User: The target is a bacterial DUF7508 domain-containing protein: MAVRMTKSWRPLTALEVDGLAGHLGVFQLGNDDGDIVQIGCANARTRFGLREMLRAALAEPPHGATCFRIESTMAYRTRYTELLQAYWHDHATLPPGNDDDPDRLGRLRPA

The starting antibody Fv is: VH: EVQLVESGGGLVQPGGSLRLSCAASGFNFRDYYIHWVRQAPGKGLEWVASINVKKGSISYADSVKGRFTISADTSKNTAYLQMNSLRAEDTAVYYCARARGSFDPDVSDFTIVYWGQGTLVTVSS VL: DIQMTQSPSSLSASVGDRVTITCRASQSISDDLAWYQQKPGKAPKLLIYSASNLRSGVPSRFSGSRSGTDFTLTISSLQPEDFATYYCQQAYSLPATFGQGTKVEIK

Modelled complex:
């Protein structure tokens, strides 16, 4: 599995979101400007996994999100951390939907 | 909020020099292609130069190669266009522009999402 | 270099008309075509990216399509505020070449 997510981007619409399975996993939200605006996961506390998370994003799109992509995985904690670390490597910051705690940045940096 | 503000335009004689600045805010400009695009009075749009600091990419239109230099100061979030040996045909409004981001860092997208207001350069004797 | 041939150079239309502007690339550019609107004295504004994707905030009367190397911008029902010049731009490679522009005048 690649360090960066390589899944195809899908429009953030009711049709696409309602077609999702309720699996656990990770997701990314993107906007029309070609920016990843949030990276998240569907952990064991969700009732309907990724579908629940993306329904919330559809109802109130964070930071102007217009598209999404997902990976279904039981290793969602590890995968979520990997995606944030890859984003940090690429941008030297977190996505705007993730940037709410300066102390979290230290925990995401390699070595 | 993304903003691009050009400055440094003015009247200059043929053979003269000017340096244009593009101050960026609302984004980390080193992560994007930044373009200079010009428009002569009553004419269409012409791409001039591009820089992407992160990718180490600099490119110029043939019409300006050897005369213009694009550069950046990441600490000031500012791009520059040094224009030397200016000619009458360089008379134009110069726009600073930011390209779309690319979800895949190995892929480039040169679509322009944000434009500055432009700065006028007039080359006349 | 990739040349973009845009037509027509100008047109006049009435409010409510369907307007079509075309742009042809000199070689394959995939879907990497953008459309811009520019009003007098203003910077251009992105309408369509990736040939057919409407940017957020752009009215739904604007649409874009591709057939091979031919690209089309359509305004389904022209409004008075659509008086402007329209440009295509290939976003496939540098130099980022533009079409010559189409001036749309409202009768």
């Amino acid at each position: 599995m690649a360090v960066r997510m390589t899944k195809s981007w899908r429009p953030l619409t009711a049709l696409e979101v309602d077609g999702l399975a309720g699996h656990l996993g990770v997701f990314q939200l993107g906007n029309d400007d070609g920016d990843i605006v949030q990276i998240g996961c569907a952990n064991a506390r969700t009732r309907f996994g990724l579908r629940e998370m993306l329904r919330a994003a559809l109802a109130e799109p964070p930071h102007g999100a217009t598209c999404f992509r997902i990976e279904s995985t039981m290793a969602y904690r590890t995968r979520y951390t990997e995606l944030l670390q890859a984003y940090w490597h690429d941008h030297a910051t977190l996505p705007p939907g993730n940037d709410d705690d300066p102390d979290r940045l230290g925990r995401l940096r390699p070595a | 909020e993304v903003q691009l503000v050009e400055s440094g335009g003015g009247l200059v004689q043929p053979g003269g020099s000017l340096r244009l600045s593009c101050a960026a805010s609302g984004f980390n400009f080193r992560d994007y292609y930044i373009h200079w695009v010009r428009q002569a009075p009553g004419k269409g749009l012409e791409w001039v130069a591009s820089i992407n600091v992160k990718k180490g990419s600099i490119s110029y239109a043939d019409s300006v190669k050897g005369r213009f230099t694009i550069s950046a100061d990441t600490s000031k979030n500012t791009a520059y266009l040094q224009m030397n040996s200016l000619r009458a045909e360089d008379t134009a409004v110069y726009y600073c522009a930011r390209a779309r981001g690319s979800f895949d860092p190995d892929v480039s997208d040169f679509t322009i999402v944000y434009w500055g207001q432009g700065t006028l350069v007039t080359v006349s004797s | 270099d990739i040349q973009m041939t845009q037509s027509p150079s100008s047109l006049s239309a009435s409010v409510g008309d369907r307007v079509t502007i075309t742009c042809r690339a000199s070689q394959s550019i995939s879907d990497d075509l953008a459309w811009y609107q520019q009003k007098p004295g203003k910077a251009p504004k992105l309408l369509i990216y990736s040939a057919s994707n409407l940017r957020s905030g752009v009215p739904s009367r604007f649409s874009g399509s591709r057939s091979g190397t031919d690209f089309t911008l359509t305004i389904s029902s022209l409004q008075p505020e659509d008086f402007a010049t329209y440009y295509c731009q290939q976003a496939y490679s540098l130099p980022a070449t533009f079409g010559q522009g189409t001036k749309v005048e409202i009768k």

Where does it sit?

Advisor: It centres on an acidic loop containing target Asp32, Asp33 and Asp35, while heavy-chain Phe103 lies against a neighbouring patch that includes target Trp9, Ile36 and Cys67. Numbering runs sequentially along each chain. Every structure and outcome here is a computed prediction, with no measurement behind it.

User: What does heavy-chain Arg98Asn do?

Advisor: Its predicted effect is strongly negative. In CDR-H3, Arg98 forms a salt bridge with target Asp35, whereas the variant has no reliable placement. The short, neutral asparagine probably cannot supply the reach and charge that suit this loop.

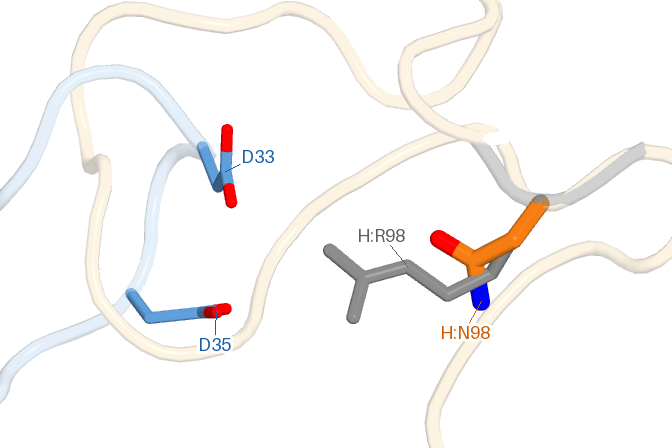
Heavy-chain Arg98Asn is overlaid on the earlier pose, with the old side chain gray, the new one orange, and target Asp33 and Asp35 blue. Here and below, any dashes link polar atoms that lie close in one sampled model; the description keeps to bonds found in a majority of the models.

User: And heavy-chain Arg98Gln with Tyr114His?

Advisor: This pair also has a large negative predicted effect. Besides removing the arginine, it replaces a CDR-H3 tyrosine that rests against and hydrogen-bonds to target Asp33. No dependable pose emerges, and the histidine's share of the damage is unknown.

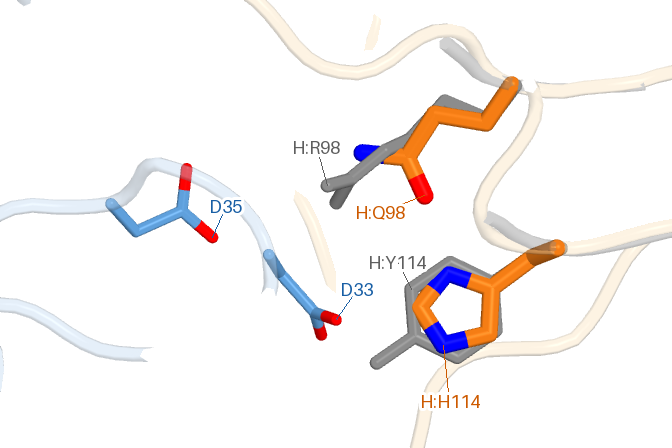
Heavy-chain Arg98Gln and Tyr114His are overlaid on the earlier pose beside target Asp33 and Asp35.

User: What about heavy-chain Gly101Gln with Tyr114Ile?

Advisor: The predicted effect is negative. Gly101, in CDR-H3, shares a backbone hydrogen bond with target Asp33, and isoleucine lacks the tyrosine's hydroxyl. Either replacement might disturb the hold on that aspartate, but the variant's placement is too uncertain to tell.

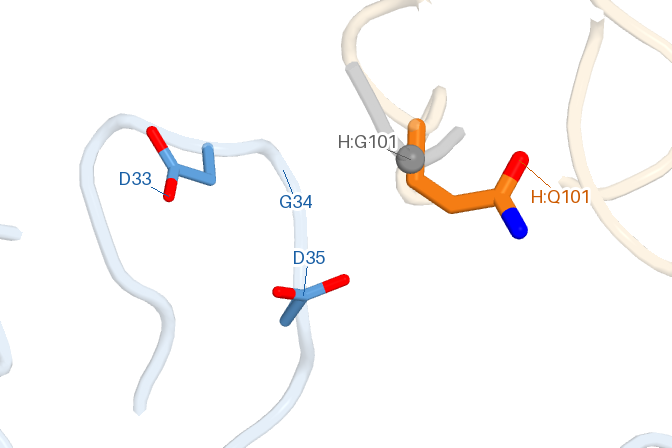
Heavy-chain Gly101Gln appears with target Asp33, Gly34 and Asp35.

User: How does heavy-chain Ser102Lys with light-chain Leu54Tyr fare?

Advisor: The predicted effect is sharply negative. The CDR-H3 serine only grazes target Gly34, as the CDR-L2 leucine does target Asp32. Both replacements add bulk, but without a trustworthy pose, these faint contacts leave the result unexplained.

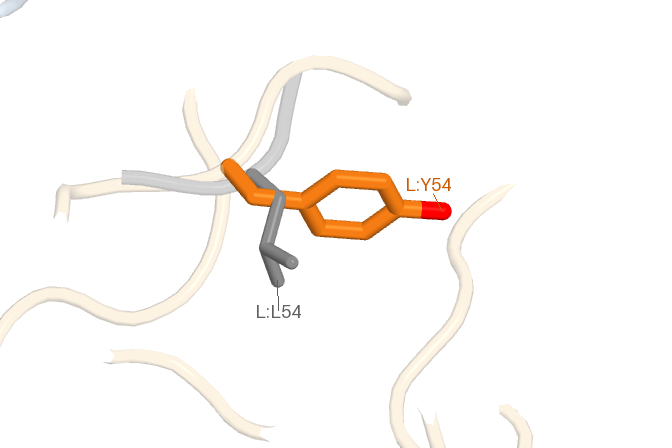
Light-chain Leu54Tyr is overlaid on the earlier pose, with no target residue close enough to draw.

User: What happens with light-chain Tyr49Thr and Arg55Asn?

Advisor: Together they have a strongly negative predicted effect, so the starting design remains the incumbent. Framework Tyr49 lies against target Asp32 and hydrogen-bonds to it, while Arg55 in CDR-L2 forms a salt bridge with target Asp33. The shorter side chains may not reach, though the variant cannot be placed reliably.

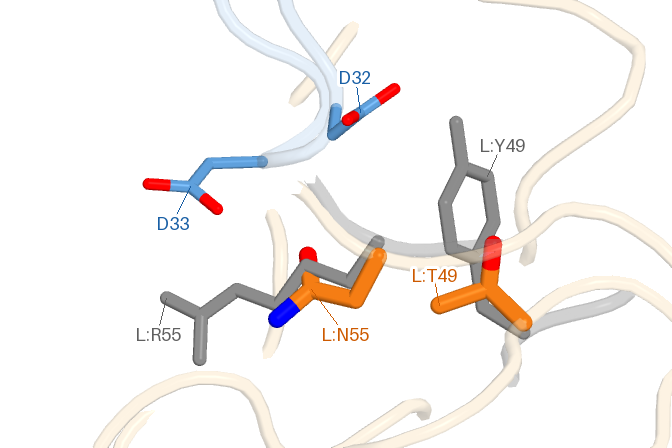
Light-chain Tyr49Thr and Arg55Asn are overlaid on the earlier pose near target Asp32 and Asp33.

User: And heavy-chain Tyr32Arg with light-chain Arg55Lys?

Advisor: The predicted effect is strongly positive, and this variant becomes the incumbent. The CDR-H1 tyrosine touches and hydrogen-bonds to target Asp35. Arginine instead forms salt bridges with target Asp33 and Asp35 and a hydrogen bond to the Asp33 backbone. The light-chain lysine gives up the bridge to target Asp33 and merely brushes target Asp32.

Meanwhile, heavy-chain Arg98 switches from target Asp35 to Asp33, and heavy-chain Tyr114 loses its hydrogen bond. Added positive charge facing the loop plausibly drives the gain, but neither replacement is tested alone.

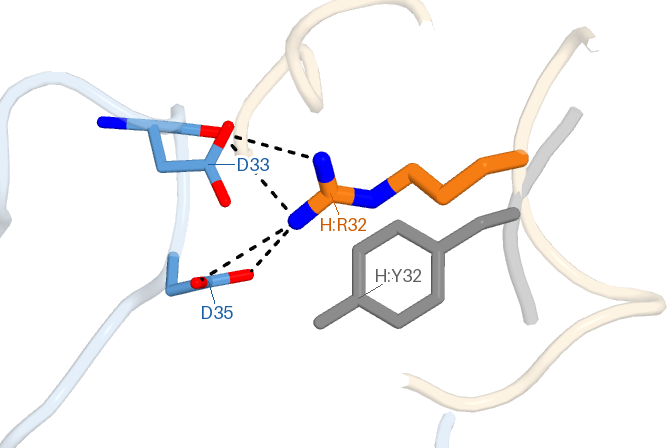
Heavy-chain Tyr32Arg is shown with target Asp33 and Asp35.

User: What about heavy-chain Arg32Tyr with Gly101Asn?

Advisor: A large negative effect is predicted. Restoring tyrosine removes the arginine's bridges to target Asp33 and Asp35, and asparagine may constrain the backbone where glycine bonds to target Asp33. The pose is uncertain, and their contributions cannot be separated.

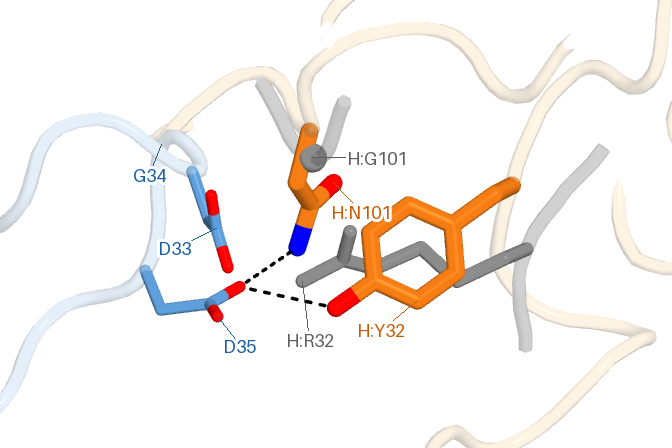
Heavy-chain Arg32Tyr and Gly101Asn appear with target Asp33, Gly34 and Asp35.

User: What does heavy-chain Val113Leu do?

Advisor: Its predicted effect is positive, so it is carried forward. Both side chains rest against target Asp33 from CDR-H3. With leucine, heavy-chain Gly101 gains another hydrogen bond to that aspartate and heavy-chain Phe103 regains contact with target Cys67, although some contacts with target Asp33 and Gly34 disappear. The longer side chain may help CDR-H3 settle differently.

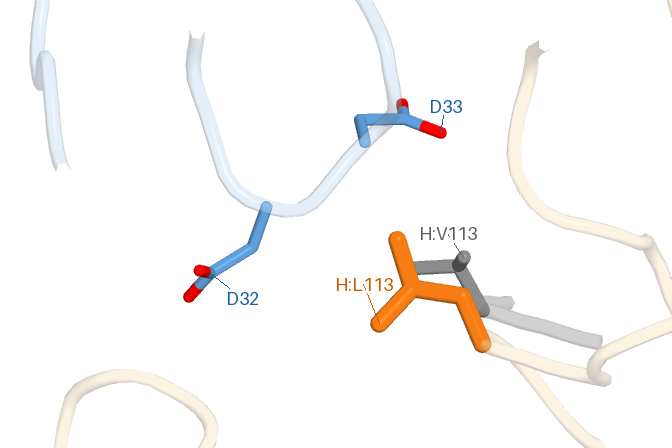
Heavy-chain Val113Leu is drawn beside target Asp32 and Asp33.

User: How about heavy-chain Phe103Val with light-chain Ser56Asp?

Advisor: The predicted effect is heavily negative. The CDR-H3 phenylalanine touches target Trp9, Gly30, Gly34, Asp35 and Cys67, while the CDR-L2 serine's backbone hydrogen-bonds to target Asp32. Valine may underfill the patch and aspartate may repel the acidic loop, but no reliable pose supports either explanation.

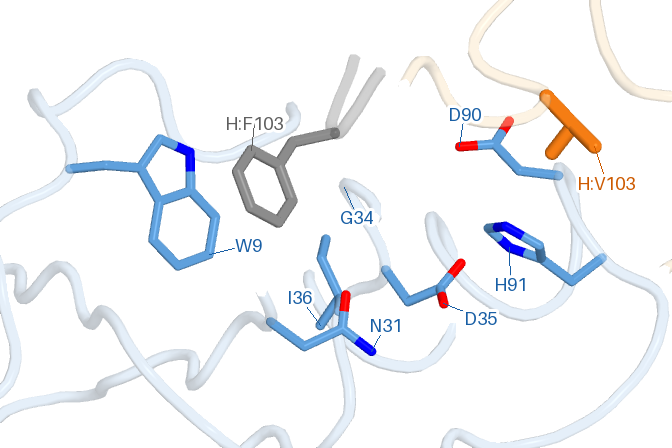
Heavy-chain Phe103Val is overlaid on the earlier pose among target residues including Trp9, Gly34, Asp35 and Ile36.

User: And heavy-chain Ser108Lys?

Advisor: This has a strongly negative predicted effect. Neither residue at this CDR-H3 position contacts the target consistently, yet the pose shifts. Heavy-chain Arg100 gains contacts, but heavy-chain Gly101 loses its bonds to target Asp33, and heavy-chain Phe103 leaves target Trp9. The harm appears indirect, so extra positive charge is not automatically useful.

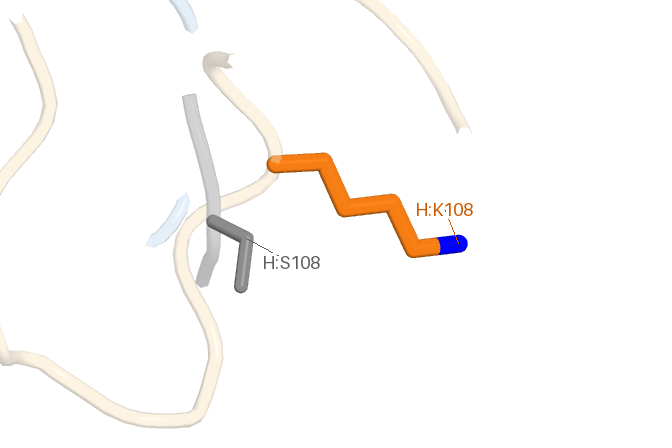
Heavy-chain Ser108Lys is shown with the old binder overlaid on the new pose and no target residue within drawing range.

User: What happens with heavy-chain Pro105Asn?

Advisor: The predicted effect is again strongly negative. The CDR-H3 proline sits against target Arg4 and Asp90. Asparagine instead hydrogen-bonds to target Arg69 and the target Gly34 backbone, while heavy-chain Gly101 loses a bond to target Asp33. Proline's packing and rigidity may matter more than the new polar contacts.

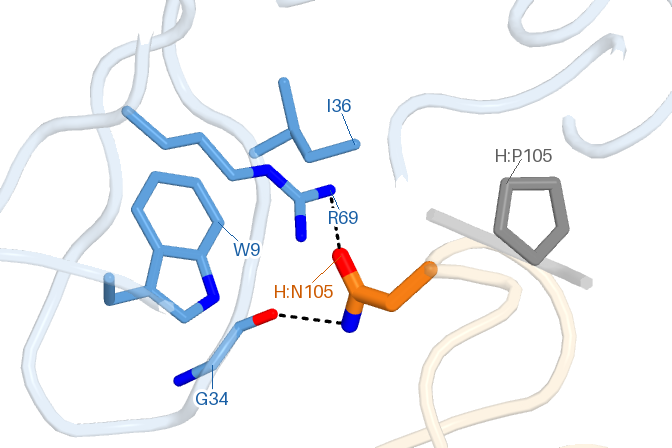
Heavy-chain Pro105Asn appears with target Trp9, Gly34, Ile36 and Arg69, the old binder overlaid on the new pose.

User: What about heavy-chain Phe103Tyr?

Advisor: Its predicted effect is negative. The ring leaves the patch around target Trp9 and Cys67 and meets target Asp90 instead. That largely nonpolar patch probably accommodates the added hydroxyl poorly.

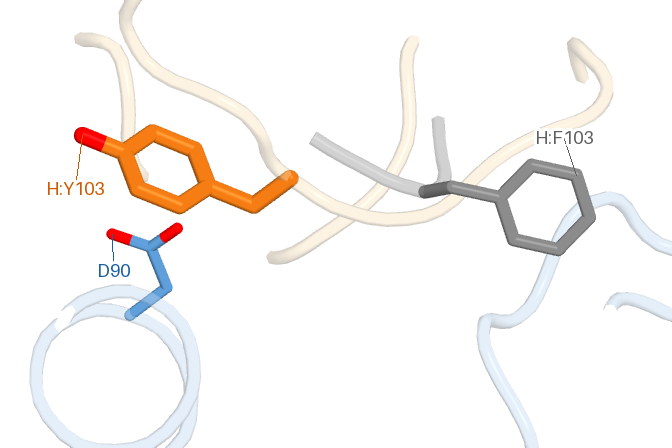
Heavy-chain Phe103Tyr appears with target Asp90, the old binder overlaid on the new pose.

User: And light-chain Tyr49Trp?

Advisor: The predicted effect is about neutral, so the incumbent keeps tyrosine. Tryptophan preserves the packing and hydrogen bond with target Asp32 and also reaches target Cys67. Either aromatic hydrogen-bond donor seems to serve.

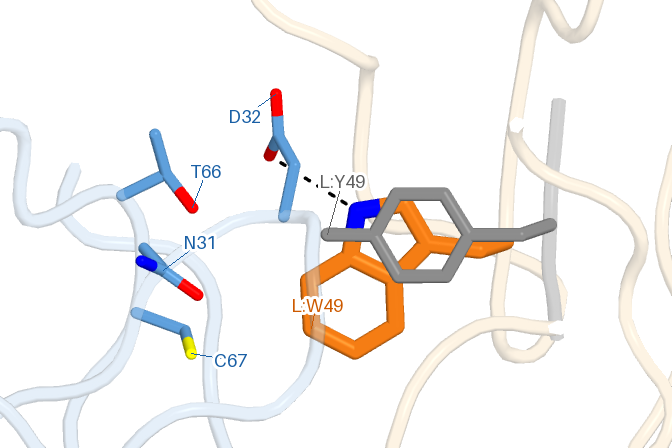
Light-chain Tyr49Trp is shown with target Asn31, Asp32, Thr66 and Cys67.

User: How does heavy-chain Gly101Lys with light-chain Asp32Tyr fare?

Advisor: A positive predicted effect makes this variant the incumbent. Lysine keeps the backbone-to-backbone bond with target Asp33, lies along target Gly34 and Asp35, and forms a salt bridge with the latter. Heavy-chain Arg32 loses its bond to the target backbone. Light-chain position 32, in CDR-L1, has no consistent contact before or after. The new bridge is a plausible cause, though removing a negative charge from the light chain could also help.

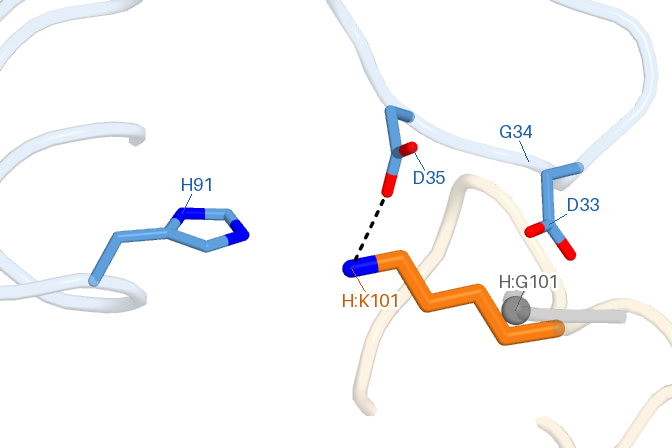
Heavy-chain Gly101Lys is drawn with target Asp33, Gly34, Asp35 and His91.

User: What about heavy-chain Arg98Lys with light-chain Ser56Pro?

Advisor: Their predicted effect is strongly negative. Lysine retains the salt bridge to target Asp33. Proline, lacking serine's hydroxyl and backbone NH, touches target Asp32 without hydrogen-bonding to it. The pose shifts, and light-chain Tyr49 also loses its bond to that aspartate. These losses may explain the decline, but the lysine could contribute.

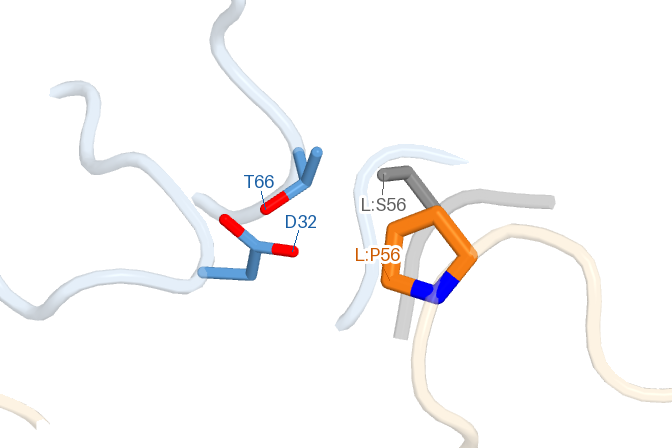
Light-chain Ser56Pro appears beside target Asp32 and Thr66.

User: And light-chain Leu54Ile?

Advisor: The predicted effect is essentially neutral, and leucine stays. Leucine skims target Pro11 and Asp32, and isoleucine skims only the latter, consistent with a conservative replacement at the interface's edge.

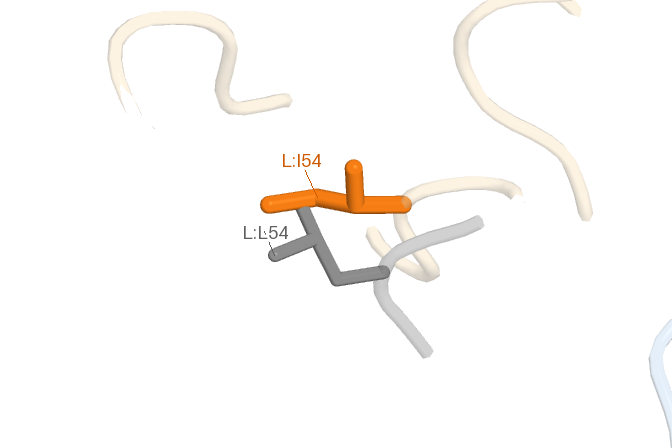
Light-chain Leu54Ile is shown without any target residue near enough to draw.

User: Which design comes out best overall?

Advisor: It combines heavy-chain Tyr32Arg, Gly101Lys and Val113Leu with light-chain Asp32Tyr and Arg55Lys. It is predicted to be far better than the start, with a confidently modelled interface: VH: EVQLVESGGGLVQPGGSLRLSCAASGFNFRDRYIHWVRQAPGKGLEWVASINVKKGSISYADSVKGRFTISADTSKNTAYLQMNSLRAEDTAVYYCARARKSFDPDVSDFTILYWGQGTLVTVSS VL: DIQMTQSPSSLSASVGDRVTITCRASQSISDYLAWYQQKPGKAPKLLIYSASNLKSGVPSRFSGSRSGTDFTLTISSLQPEDFATYYCQQAYSLPATFGQGTKVEIK

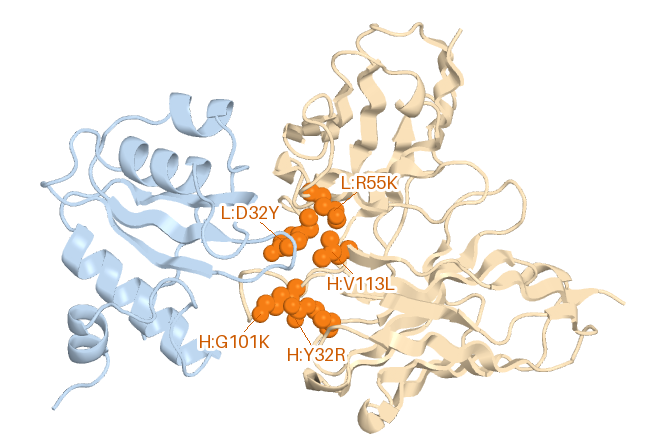
The whole final complex shows the target in pale blue, the binder in pale orange, and side chains differing from the start as orange spheres.

User: What does this target want from a binder?

Advisor: The predictions favor long, positively charged side chains facing target Asp33 and Asp35, as heavy-chain Arg32, Arg98 and Lys101 do, with heavy-chain Leu113 packed against the same loop. For target Asp32, they favor hydrogen-bond donors: light-chain Ser56, and tyrosine or tryptophan at light-chain position 49. Beside the loop, they prefer the nonpolar ring of heavy-chain Phe103 against target Trp9, and heavy-chain Pro105 against target Arg4 and Asp90.

They argue against neutralizing heavy-chain Arg98, adding a hydroxyl to heavy-chain Phe103, trading heavy-chain Pro105 for asparagine, or placing lysine at heavy-chain position 108, where it finds no steady target partner. Aspartate or proline at light-chain position 56 also looks unfavorable, though that evidence comes only from paired replacements.